Interviewer: The target is ribonuclease VapC, a bacterial protein.
Target sequence: MIILDTNVLSELIRVEADPRVVAWMDVQPRQSLATTAVTKAELLFGVERLADGKRKAALTQLVAAILERFAERVLPFTEADAASYAGIVAGRVRIGRPILPLDAQIAAIALSRGAAVATRDGDFEGCGVELINPWST
Starting binder sequence: DEEEEFDYLMSVALRGIRKFFAKNASFRELHVYWELAAEAIDNGDPEALKDLIDRISEKIGVDVYEYFQ

Predicted complex (target, then binder):
């Protein structure tokens, strides 16, 4: 299982998406790709904050289309992830490299499930999760 | 009432793209249709939206104008 973080799915929303990311997603078995409720919330917020108009209406439909592709594979942050979250956040604080709380939730979901995280880089280093960078593959 | 026609065409095209993706289109295909829709919207080009709706209709095998009535 590969959990796609927010920056990977945000790339699909870009008009000039990096073709390496798009190609990488298409060669993955569909059942191997998941995202999180955290990423869903971030994508919906990113659209909600835009000024009303045609662009916001269009992005609303695109985000909905992308999220529908993952309908059964939008993973929640649950109480089962709490210990992983605490360990990740505390570990990053101890080394002077604090992690954003939303990223820590994504990493916790991945760690609890033995899943990799697909991301650009840097954000998830030292969290104990396997990282895949679609921009460098 | 050209603005209302444009908004109608935009709604049909975007809903058509959404339905097309639900039929297991690749992420590359979704992104191609998204690029075409975004360009048509940014340019205010209703003819580009009509062309896009026709392409989607052919690909999914239904008339997209009728599907979402």
């Amino acid at each position: 299982m590969i959990i796609l973080d927010t920056n990977v799915l945000s790339e699909l929303i870009r008009v000039e998406a990096d073709p390496r990311v798009v190609a990488w997603m298409d060669v993955q078995p569909r059942q191997s790709l998941a995202t999180t409720a955290v990423t869903k919330a971030e994508l919906l917020f990113g659209v909600e904050r835009l000024a009303d108009g045609k662009r916001k209406a269009a992005l609303t439909q695109l985000v909905a289309a992308i999220l529908e592709r993952f309908a059964e594979r939008v993973l929640p942050f649950t109480e089962a992830d709490a210990a992983s979250y605490a360990g990740i956040v505390a570990g990053r604080v101890r080394i002077g490299r604090p992690i954003l709380p939303l990223d820590a939730q994504i990493a916790a979901i991945a760690l609890s499930r033995g899943a990799a995280v697909a991301t650009r880089d840097g954000d998830f280093e030292g969290c104990g999760v396997e990282l895949i960078n679609p921009w460098s593959t | 009432d050209e603005e209302e026609e444009f908004d109608y065409l935009m709604s049909v095209a975007l809903r058509g793209i959404r339905k097309f993706f639900a039929k297991n289109a690749s992420f590359r295909e979704l992104h191609v249709y998204w690029e075409l829709a975004a360009e048509a919207i940014d340019n205010g080009d209703p003819e580009a939206l009509k062309d896009l709706i026709d392409r989607i209709s052919e690909k999914i095998g239904v008339d997209v104008y009728e599907y979402f009535q």
Every structure and every result discussed here is computed, not measured in a laboratory. The first edit is tryptophan in place of Glu35, in the binder's second helix. What does Glu35 do in the template?

Designer: It packs against Val15, in a loop of the target. With tryptophan there, the mutant is predicted to bind worse, so the starting design stays the template. Trp35 still packs on Val15, but nearby the binder's His31 loses Leu12 and its Trp34 loses a hydrogen bond to the backbone of Ile13. Perhaps the bulky ring disturbs its neighbors without adding a contact of its own.

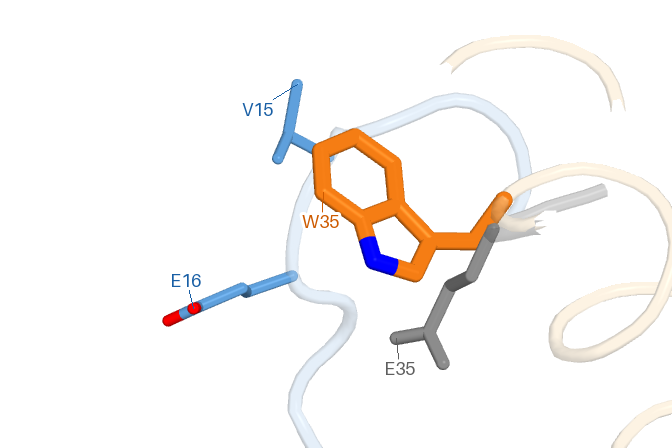
Tryptophan in place of Glu35, near Val15 and Glu16 of the target; the old side chain is gray, the new one orange and the target's residues blue. In every panel, a dashed line is a polar contact in that particular model; the text goes by what most predictions agree on, which may be fewer bonds.

Interviewer: Next come three edits together: glutamine in place of Asn24, tyrosine in place of Ser26 and leucine in place of His31. What do the old residues touch?

Designer: Asn24 and Ser26 sit in the loop between helices 1 and 2. Asn24 hydrogen-bonds to the target's Arg30 and packs on it, while Ser26 only just reaches the target's Asp26. His31, in helix 2, packs on Leu12 and Ala17, and its side chain hydrogen-bonds to the backbone of Arg14 and Val15. The triple mutant is predicted to bind far more weakly, and the template is unchanged. The model can't place it reliably on the target, so there are no new contacts to read. Leucine can't replace the histidine's hydrogen bonds, which may contribute, but the three edits can't be told apart.

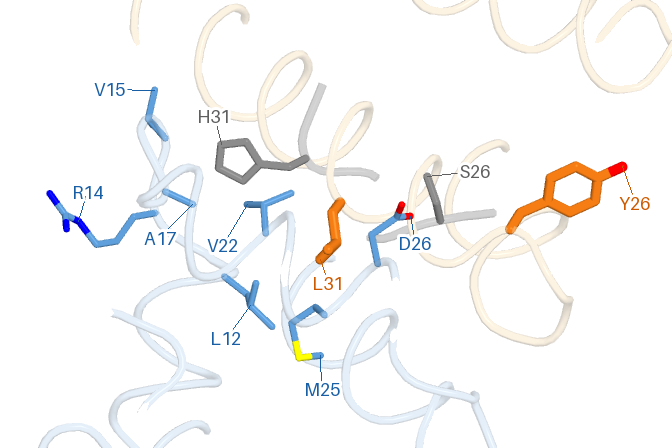
Leucine in place of His31 and tyrosine in place of Ser26, near Leu12, Arg14, Val15, Ala17, Val22, Met25 and Asp26 of the target.

Interviewer: Now glutamate in place of Asp7, in helix 1.

Designer: Asp7 forms a salt bridge with the target's Lys54. In silico, this mutant performs about as well as the template, which is kept. Glu7 is only loosely near Lys54, and the binder's Asp42 also loses its salt bridge with Arg55. Since the negative charge is still there, a looser fit around Lys54 may cost little.

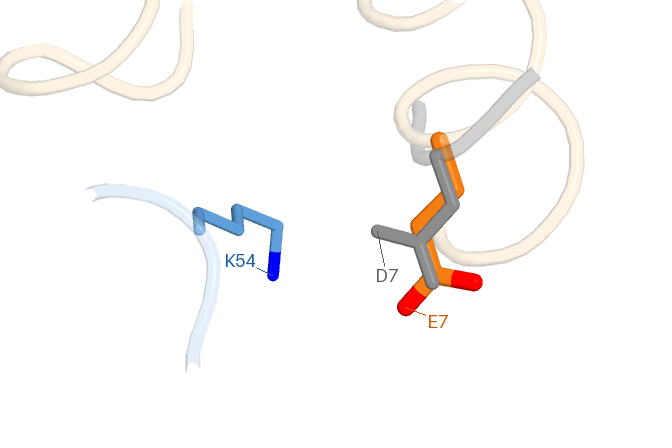
Glutamate in place of Asp7, near Lys54 of the target.

Interviewer: Then a pair in helix 1: aspartate in place of Glu3 and arginine in place of Phe21.

Designer: Glu3 is at the fringe, just within reach of Lys54. Phe21 packs on the target's Ala65 and Arg69. The double mutant underperforms the template by a wide margin in silico, and is dropped. Again the model gives no dependable placement. A likely factor is that arginine swaps an aromatic surface for a positive charge close to Arg69, which is also positive, though the pair was only tested together.

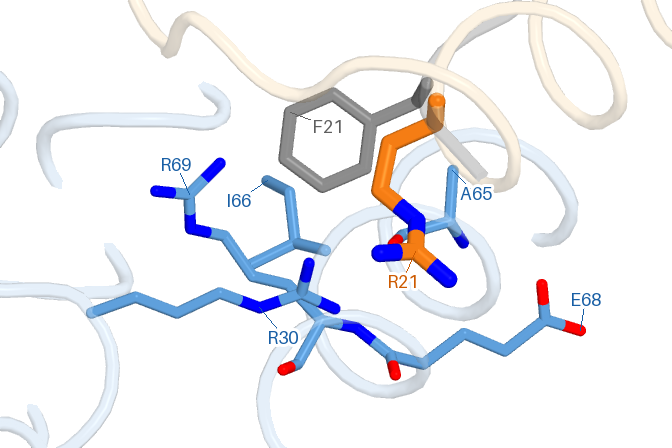
Arginine in place of Phe21, near Arg30, Ala65, Ile66, Glu68 and Arg69 of the target.

Interviewer: Another triple: lysine in place of Ser26, lysine in place of Glu35 and tyrosine in place of Ile41.

Designer: In the template, Ser26 just reaches Asp26, Glu35 packs on Val15, and Ile41, late in helix 2, packs on Lys54. The modelled interaction gets much weaker, so the template stands. Yet some new contacts look sensible: Lys26 packs on Asp26, Lys35 forms a salt bridge with Glu16, and Tyr41 still packs on Lys54. Meanwhile Phe6 and Met10 come off Lys54, and His31 comes off Leu12. Those losses may matter, but the contacts don't say which edit is to blame.

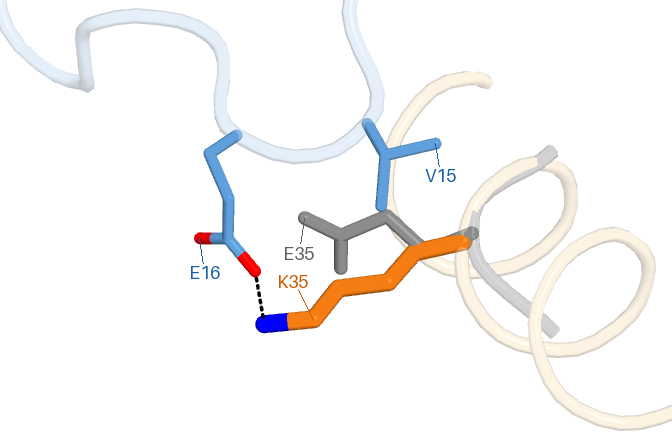
Lysine in place of Glu35, near Val15 and Glu16 of the target.

Interviewer: Back to the loop, with glycine in place of Ala25.

Designer: Ala25 uses its backbone to hydrogen-bond to the target's Arg69. This mutant is predicted to bind more tightly and becomes the new template. Gly25 keeps that backbone bond, and Phe21 now packs on Ile66 and adds a backbone hydrogen bond of its own to Arg69. Phe27 loses Phe70 and His31 loses Leu12. Glycine is smaller and more flexible, which may let the loop settle more closely around Arg69.

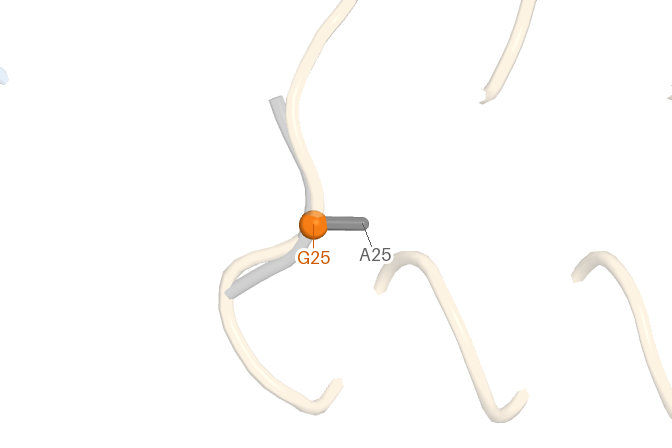
Glycine in place of Ala25; no target residue is close enough to be drawn.

Interviewer: On that template, tryptophan replaces Phe27 and leucine replaces Val64.

Designer: Phe27, at the start of helix 2, packs on the target's Leu12, Met25 and Asp26, and its backbone hydrogen-bonds to Asp26. Val64, in helix 4, doesn't touch the target. The double mutant outperforms the template in silico and takes its place. Trp27 keeps all those contacts and adds Ile66 and Phe70, while Leu64 still touches nothing on the target. The larger aromatic surface is a plausible reason, although a contribution from Leu64 can't be excluded.

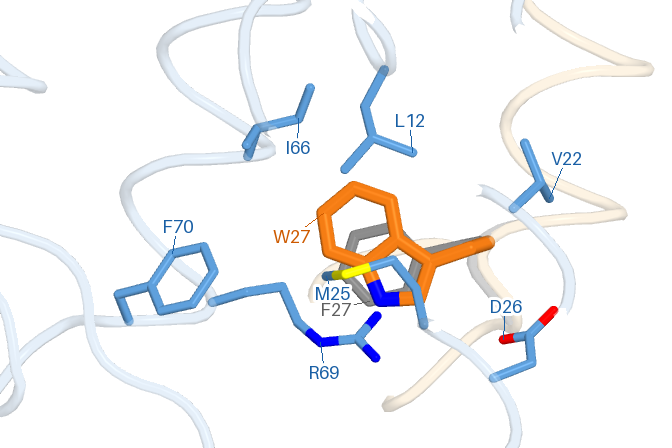
Tryptophan in place of Phe27, near Leu12, Val22, Met25, Asp26, Ile66, Arg69 and Phe70 of the target.

Interviewer: What about serine in place of His31?

Designer: By this point His31 packs only on Ala17. The mutant is predicted to bind more weakly, and the template stays. Ser31 comes only loosely near Ala17 and Val22. Trp27 gains Arg69, but the binder's Glu35 now lies close to the target's Glu16, and both are negative. Lost packing and that repulsion may each play a part.

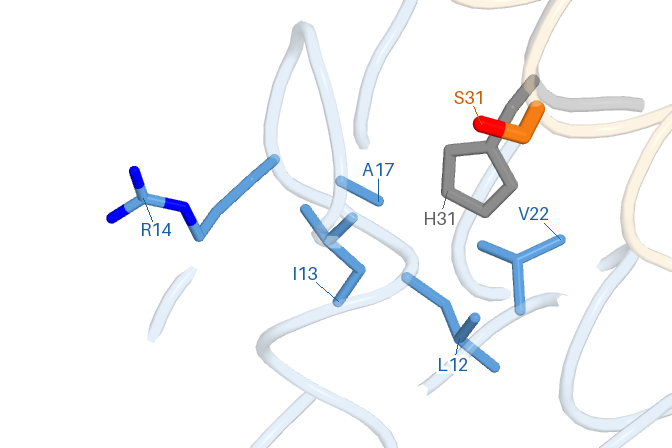
Serine in place of His31, near Leu12, Ile13, Arg14, Ala17 and Val22 of the target.

Interviewer: The same serine returns in place of His31, now with asparagine in place of Arg18 and lysine in place of Glu35.

Designer: Arg18, in helix 1, hydrogen-bonds to Gln61, packs on Ala65 and forms a salt bridge with Glu68. His31 packs on Ala17, and Glu35 on Val15. Together, the three edits are predicted to bind better, and this mutant is the new template. Asn18 keeps only Ala65, and Ser31 is loosely placed near Val15, Ala17 and Val22. Lys35 packs on Val15 and Glu16 and forms a salt bridge with Glu16. The binder's Lys23 now packs on Ala65 and Glu68, and Ala22 gains a backbone hydrogen bond to Arg69, while Phe21 no longer packs on Ala65 or Arg69 and Leu14 loses Gln61. Putting a positive charge opposite Glu16 probably helps. Serine alone did worse, so the gain comes from the other edits or from the combination.

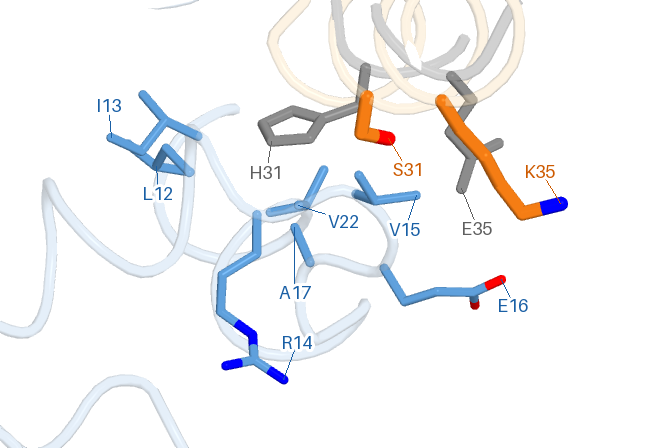
Serine in place of His31 and lysine in place of Glu35, near Leu12, Ile13, Arg14, Val15, Glu16, Ala17 and Val22 of the target.

Interviewer: Now threonine in place of Ser26.

Designer: In this template Ser26 hydrogen-bonds to the target's Asp26. The predicted binding is essentially level, and the template is kept. Thr26 stays near Asp26 without the hydrogen bond, and Arg28 stops packing on Val22. That suggests neither contact counts for much by itself.

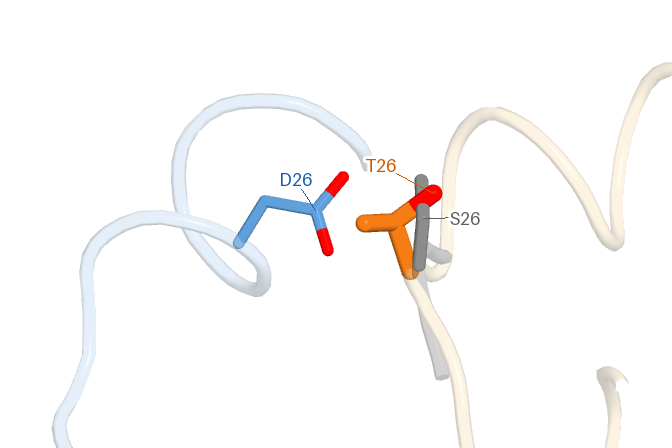
Threonine in place of Ser26, near Asp26 of the target.

Interviewer: Three more together: valine in place of Met10, lysine in place of Leu36 and glutamate in place of Lys50.

Designer: Met10, in helix 1, packs on Lys54. Leu36 in helix 2 and Lys50 in helix 3 have no steady contact with the target. The modelled interaction is neither clearly stronger nor clearly weaker, so the template remains. Val10 is too short to keep hold of Lys54, and the other two positions still touch nothing. The contact with Lys54 appears to be dispensable.

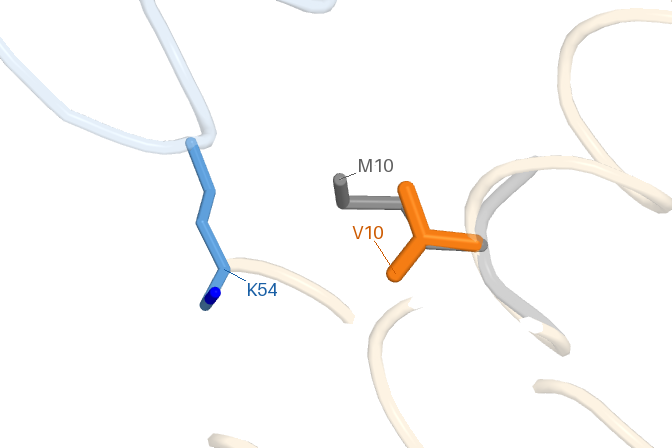
Valine in place of Met10, near Lys54 of the target.

Interviewer: Next, arginine in place of Asn18, alanine in place of Trp34 and phenylalanine in place of Ala38.

Designer: Asn18 packs on Ala65. Trp34, in the middle of helix 2, packs on Ala58, Leu59 and Leu62, and its side chain hydrogen-bonds to the backbone of Ile13. Ala38, one turn further on, lies loosely near Val15 and Arg55. This mutant is predicted to bind far worse, and the template stays. Arg18 does hydrogen-bond to Gln61 and form a salt bridge with Glu68, but Lys23 gives up its own salt bridge there. Phe38 packs on Val15, Arg55, Ala58, Leu59 and Leu62, while Ala34 keeps only Leu62. Phenylalanine covers much of the same greasy surface but can't supply tryptophan's hydrogen bond, which may be part of the cost.

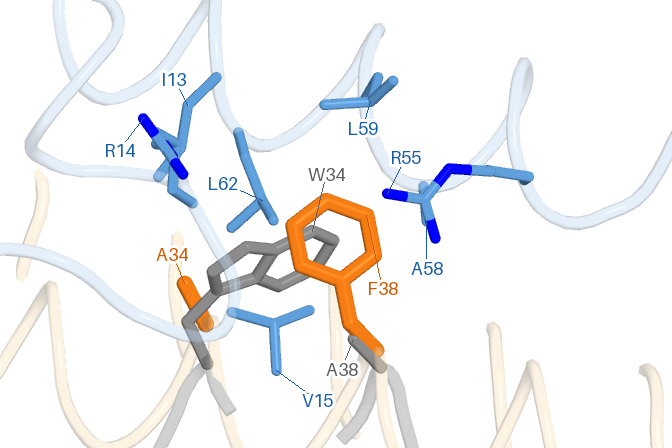
Alanine in place of Trp34 and phenylalanine in place of Ala38, near Ile13, Arg14, Val15, Arg55, Ala58, Leu59 and Leu62 of the target.

Interviewer: Alanine replaces Trp34 again, this time with valine in place of Met10 and glycine in place of Ala48.

Designer: Trp34 and Met10 have the contacts already described, and Ala48, in helix 3, has none. The mutant falls far behind the template in silico, and is set aside. Ala34 again keeps only Leu62, Val10 touches nothing, and elsewhere Lys23 loses Ala65 and Leu30 loses Ile66. The missing tryptophan is the likeliest cause, though glycine can also loosen a helix, so Ala48 isn't cleared.

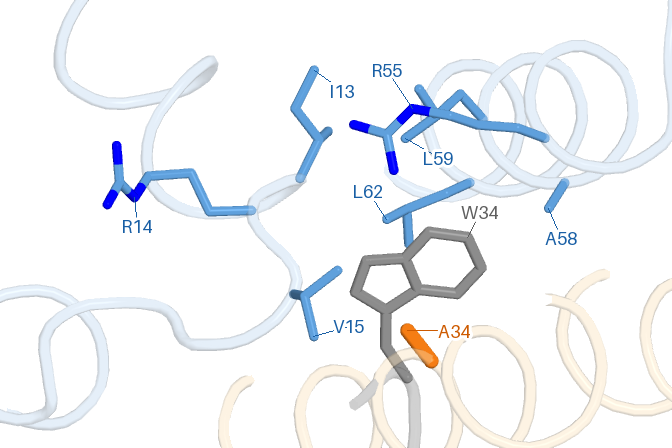
Alanine in place of Trp34, near Ile13, Arg14, Val15, Arg55, Ala58, Leu59 and Leu62 of the target.

Interviewer: Then isoleucine in place of Lys35, with tyrosine in place of Ile41.

Designer: Lys35 packs on Val15 and Glu16 and holds the salt bridge with Glu16, while Ile41 packs on Lys54. The modelled interaction gets much weaker, and the template is unchanged. No trustworthy placement comes out, so the new contacts are unknown. Isoleucine has no charge to offer Glu16, which may hurt, but Tyr41 could be equally responsible.

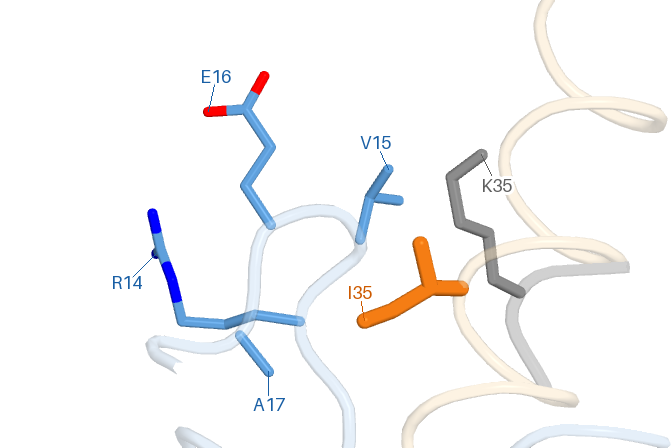
Isoleucine in place of Lys35, near Arg14, Val15, Glu16 and Ala17 of the target.

Interviewer: Now glycine in place of Met10, phenylalanine in place of Leu30 and tyrosine in place of Trp34.

Designer: Met10 packs on Lys54, Leu30 on Leu62 and Ile66, and Trp34 is as before. The triple mutant is predicted to bind much more weakly, and the template holds. Gly10 touches nothing, Phe30 keeps only Leu62, and Tyr34 packs on Val15 and Leu62 but loses Ala58, Leu59 and the hydrogen bond to Ile13. Phe6 and Ile41 also let go of Lys54. Tyrosine is aromatic but smaller, so it may not fill tryptophan's place, though the other edits may share the blame.

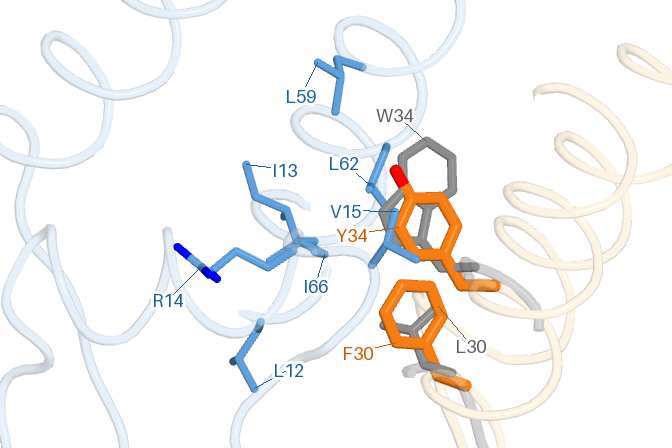
Tyrosine in place of Trp34 and phenylalanine in place of Leu30, near Leu12, Ile13, Arg14, Val15, Leu59, Leu62 and Ile66 of the target.

Interviewer: Threonine in place of Ser26 comes back, paired with valine in place of Ala38.

Designer: Ser26 hydrogen-bonds to Asp26, and Ala38 sits loosely by Val15 and Arg55. There is no real change in predicted binding, so the template is kept. Val38 now packs on Val15 and Arg55, but Thr26 lacks the hydrogen bond, Asn24 loses Arg30 and Arg28 loses Val22. Small gains and losses may simply cancel.

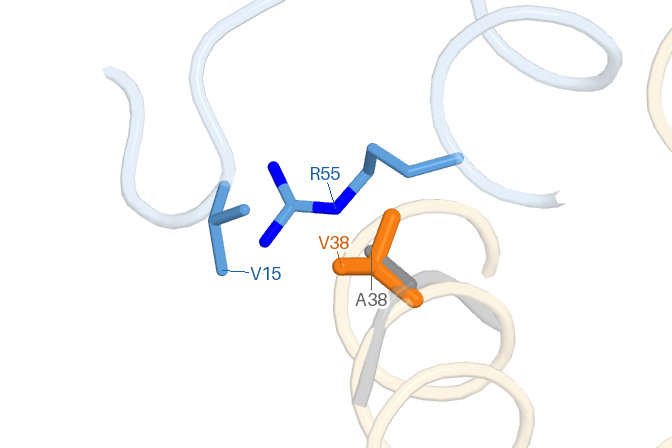
Valine in place of Ala38, near Val15 and Arg55 of the target.

Interviewer: And valine in place of Met10, by itself?

Designer: Met10 packs on Lys54. The mutant ranks about level with the template, which stays. Val10 makes no steady contact, and nothing else shifts noticeably. With the edit isolated, the methionine's grip on Lys54 looks optional.

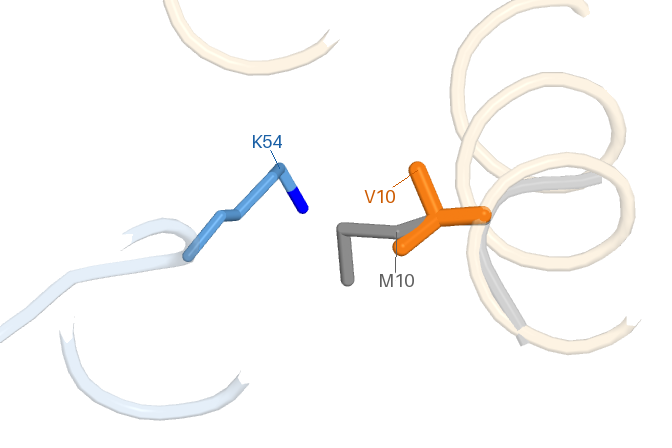
Valine in place of Met10, near Lys54 of the target.

Interviewer: Threonine in place of Ser26 again, now with isoleucine in place of Glu39.

Designer: Ser26 has its hydrogen bond to Asp26. Glu39, in helix 2, lies close to the target's Glu16, negative beside negative. Predicted binding is much the same, and the template isn't replaced. Ile39 touches nothing, Thr26 is merely near Asp26, Asn24 gains a backbone hydrogen bond to Arg69 and Arg28 loses Val22. Removing a like charge might have been expected to help, but the contacts don't explain why it makes no difference.

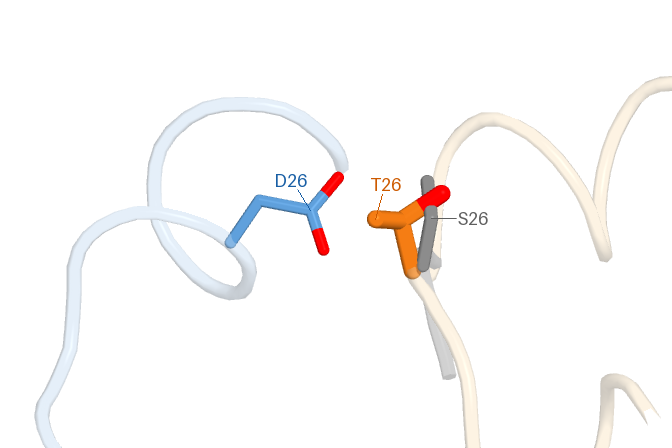
Threonine in place of Ser26, near Asp26 of the target.

Interviewer: Which design finishes as the best?

Designer: The mutant with asparagine at 18, serine at 31 and lysine at 35, which also carries Gly25, Trp27 and Leu64 from earlier. It is predicted to bind far better than the starting design.
Final binder sequence: DEEEEFDYLMSVALRGINKFFAKNGSWRELSVYWKLAAEAIDNGDPEALKDLIDRISEKIGVDLYEYFQ

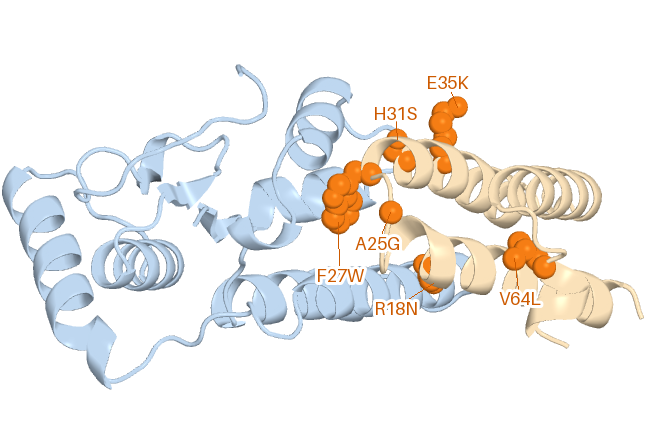
The whole final complex, with the target in pale blue, the binder in pale orange and the side chains that differ from the start as orange spheres.

Interviewer: So what does this target want from a binder?

Designer: The predictions favor a large aromatic anchor at each end of the helix 2 contact. Position 34 should stay tryptophan, packed on Ala58, Leu59 and Leu62 and bonded to the backbone of Ile13: alanine and tyrosine both come out far worse there, though always alongside other edits. At position 27, tryptophan looks better than phenylalanine because it spreads over Leu12, Met25, Ile66 and Phe70, with the small doubt left by Leu64.

Position 35 faces Glu16 and seems to suit lysine. Tryptophan does worse there, isoleucine fails in company with Tyr41, and lysine itself fails in one crowded triple, so it isn't sufficient alone. In the connecting loop, glycine at 25 is favored, with backbone hydrogen bonds gathering around Arg69. Phe21 is best left alone, since the one mutant with arginine there does very badly.

Other places are forgiving. Valine at 10 and threonine at 26 change little, and so does glutamate at 7. Serine at 31 is worse alone but acceptable beside Asn18 and Lys35. What to avoid is shrinking Trp34, adding positive charge near Arg69, or placing tyrosine at 41, which appears only in mutants that do far worse, though never by itself.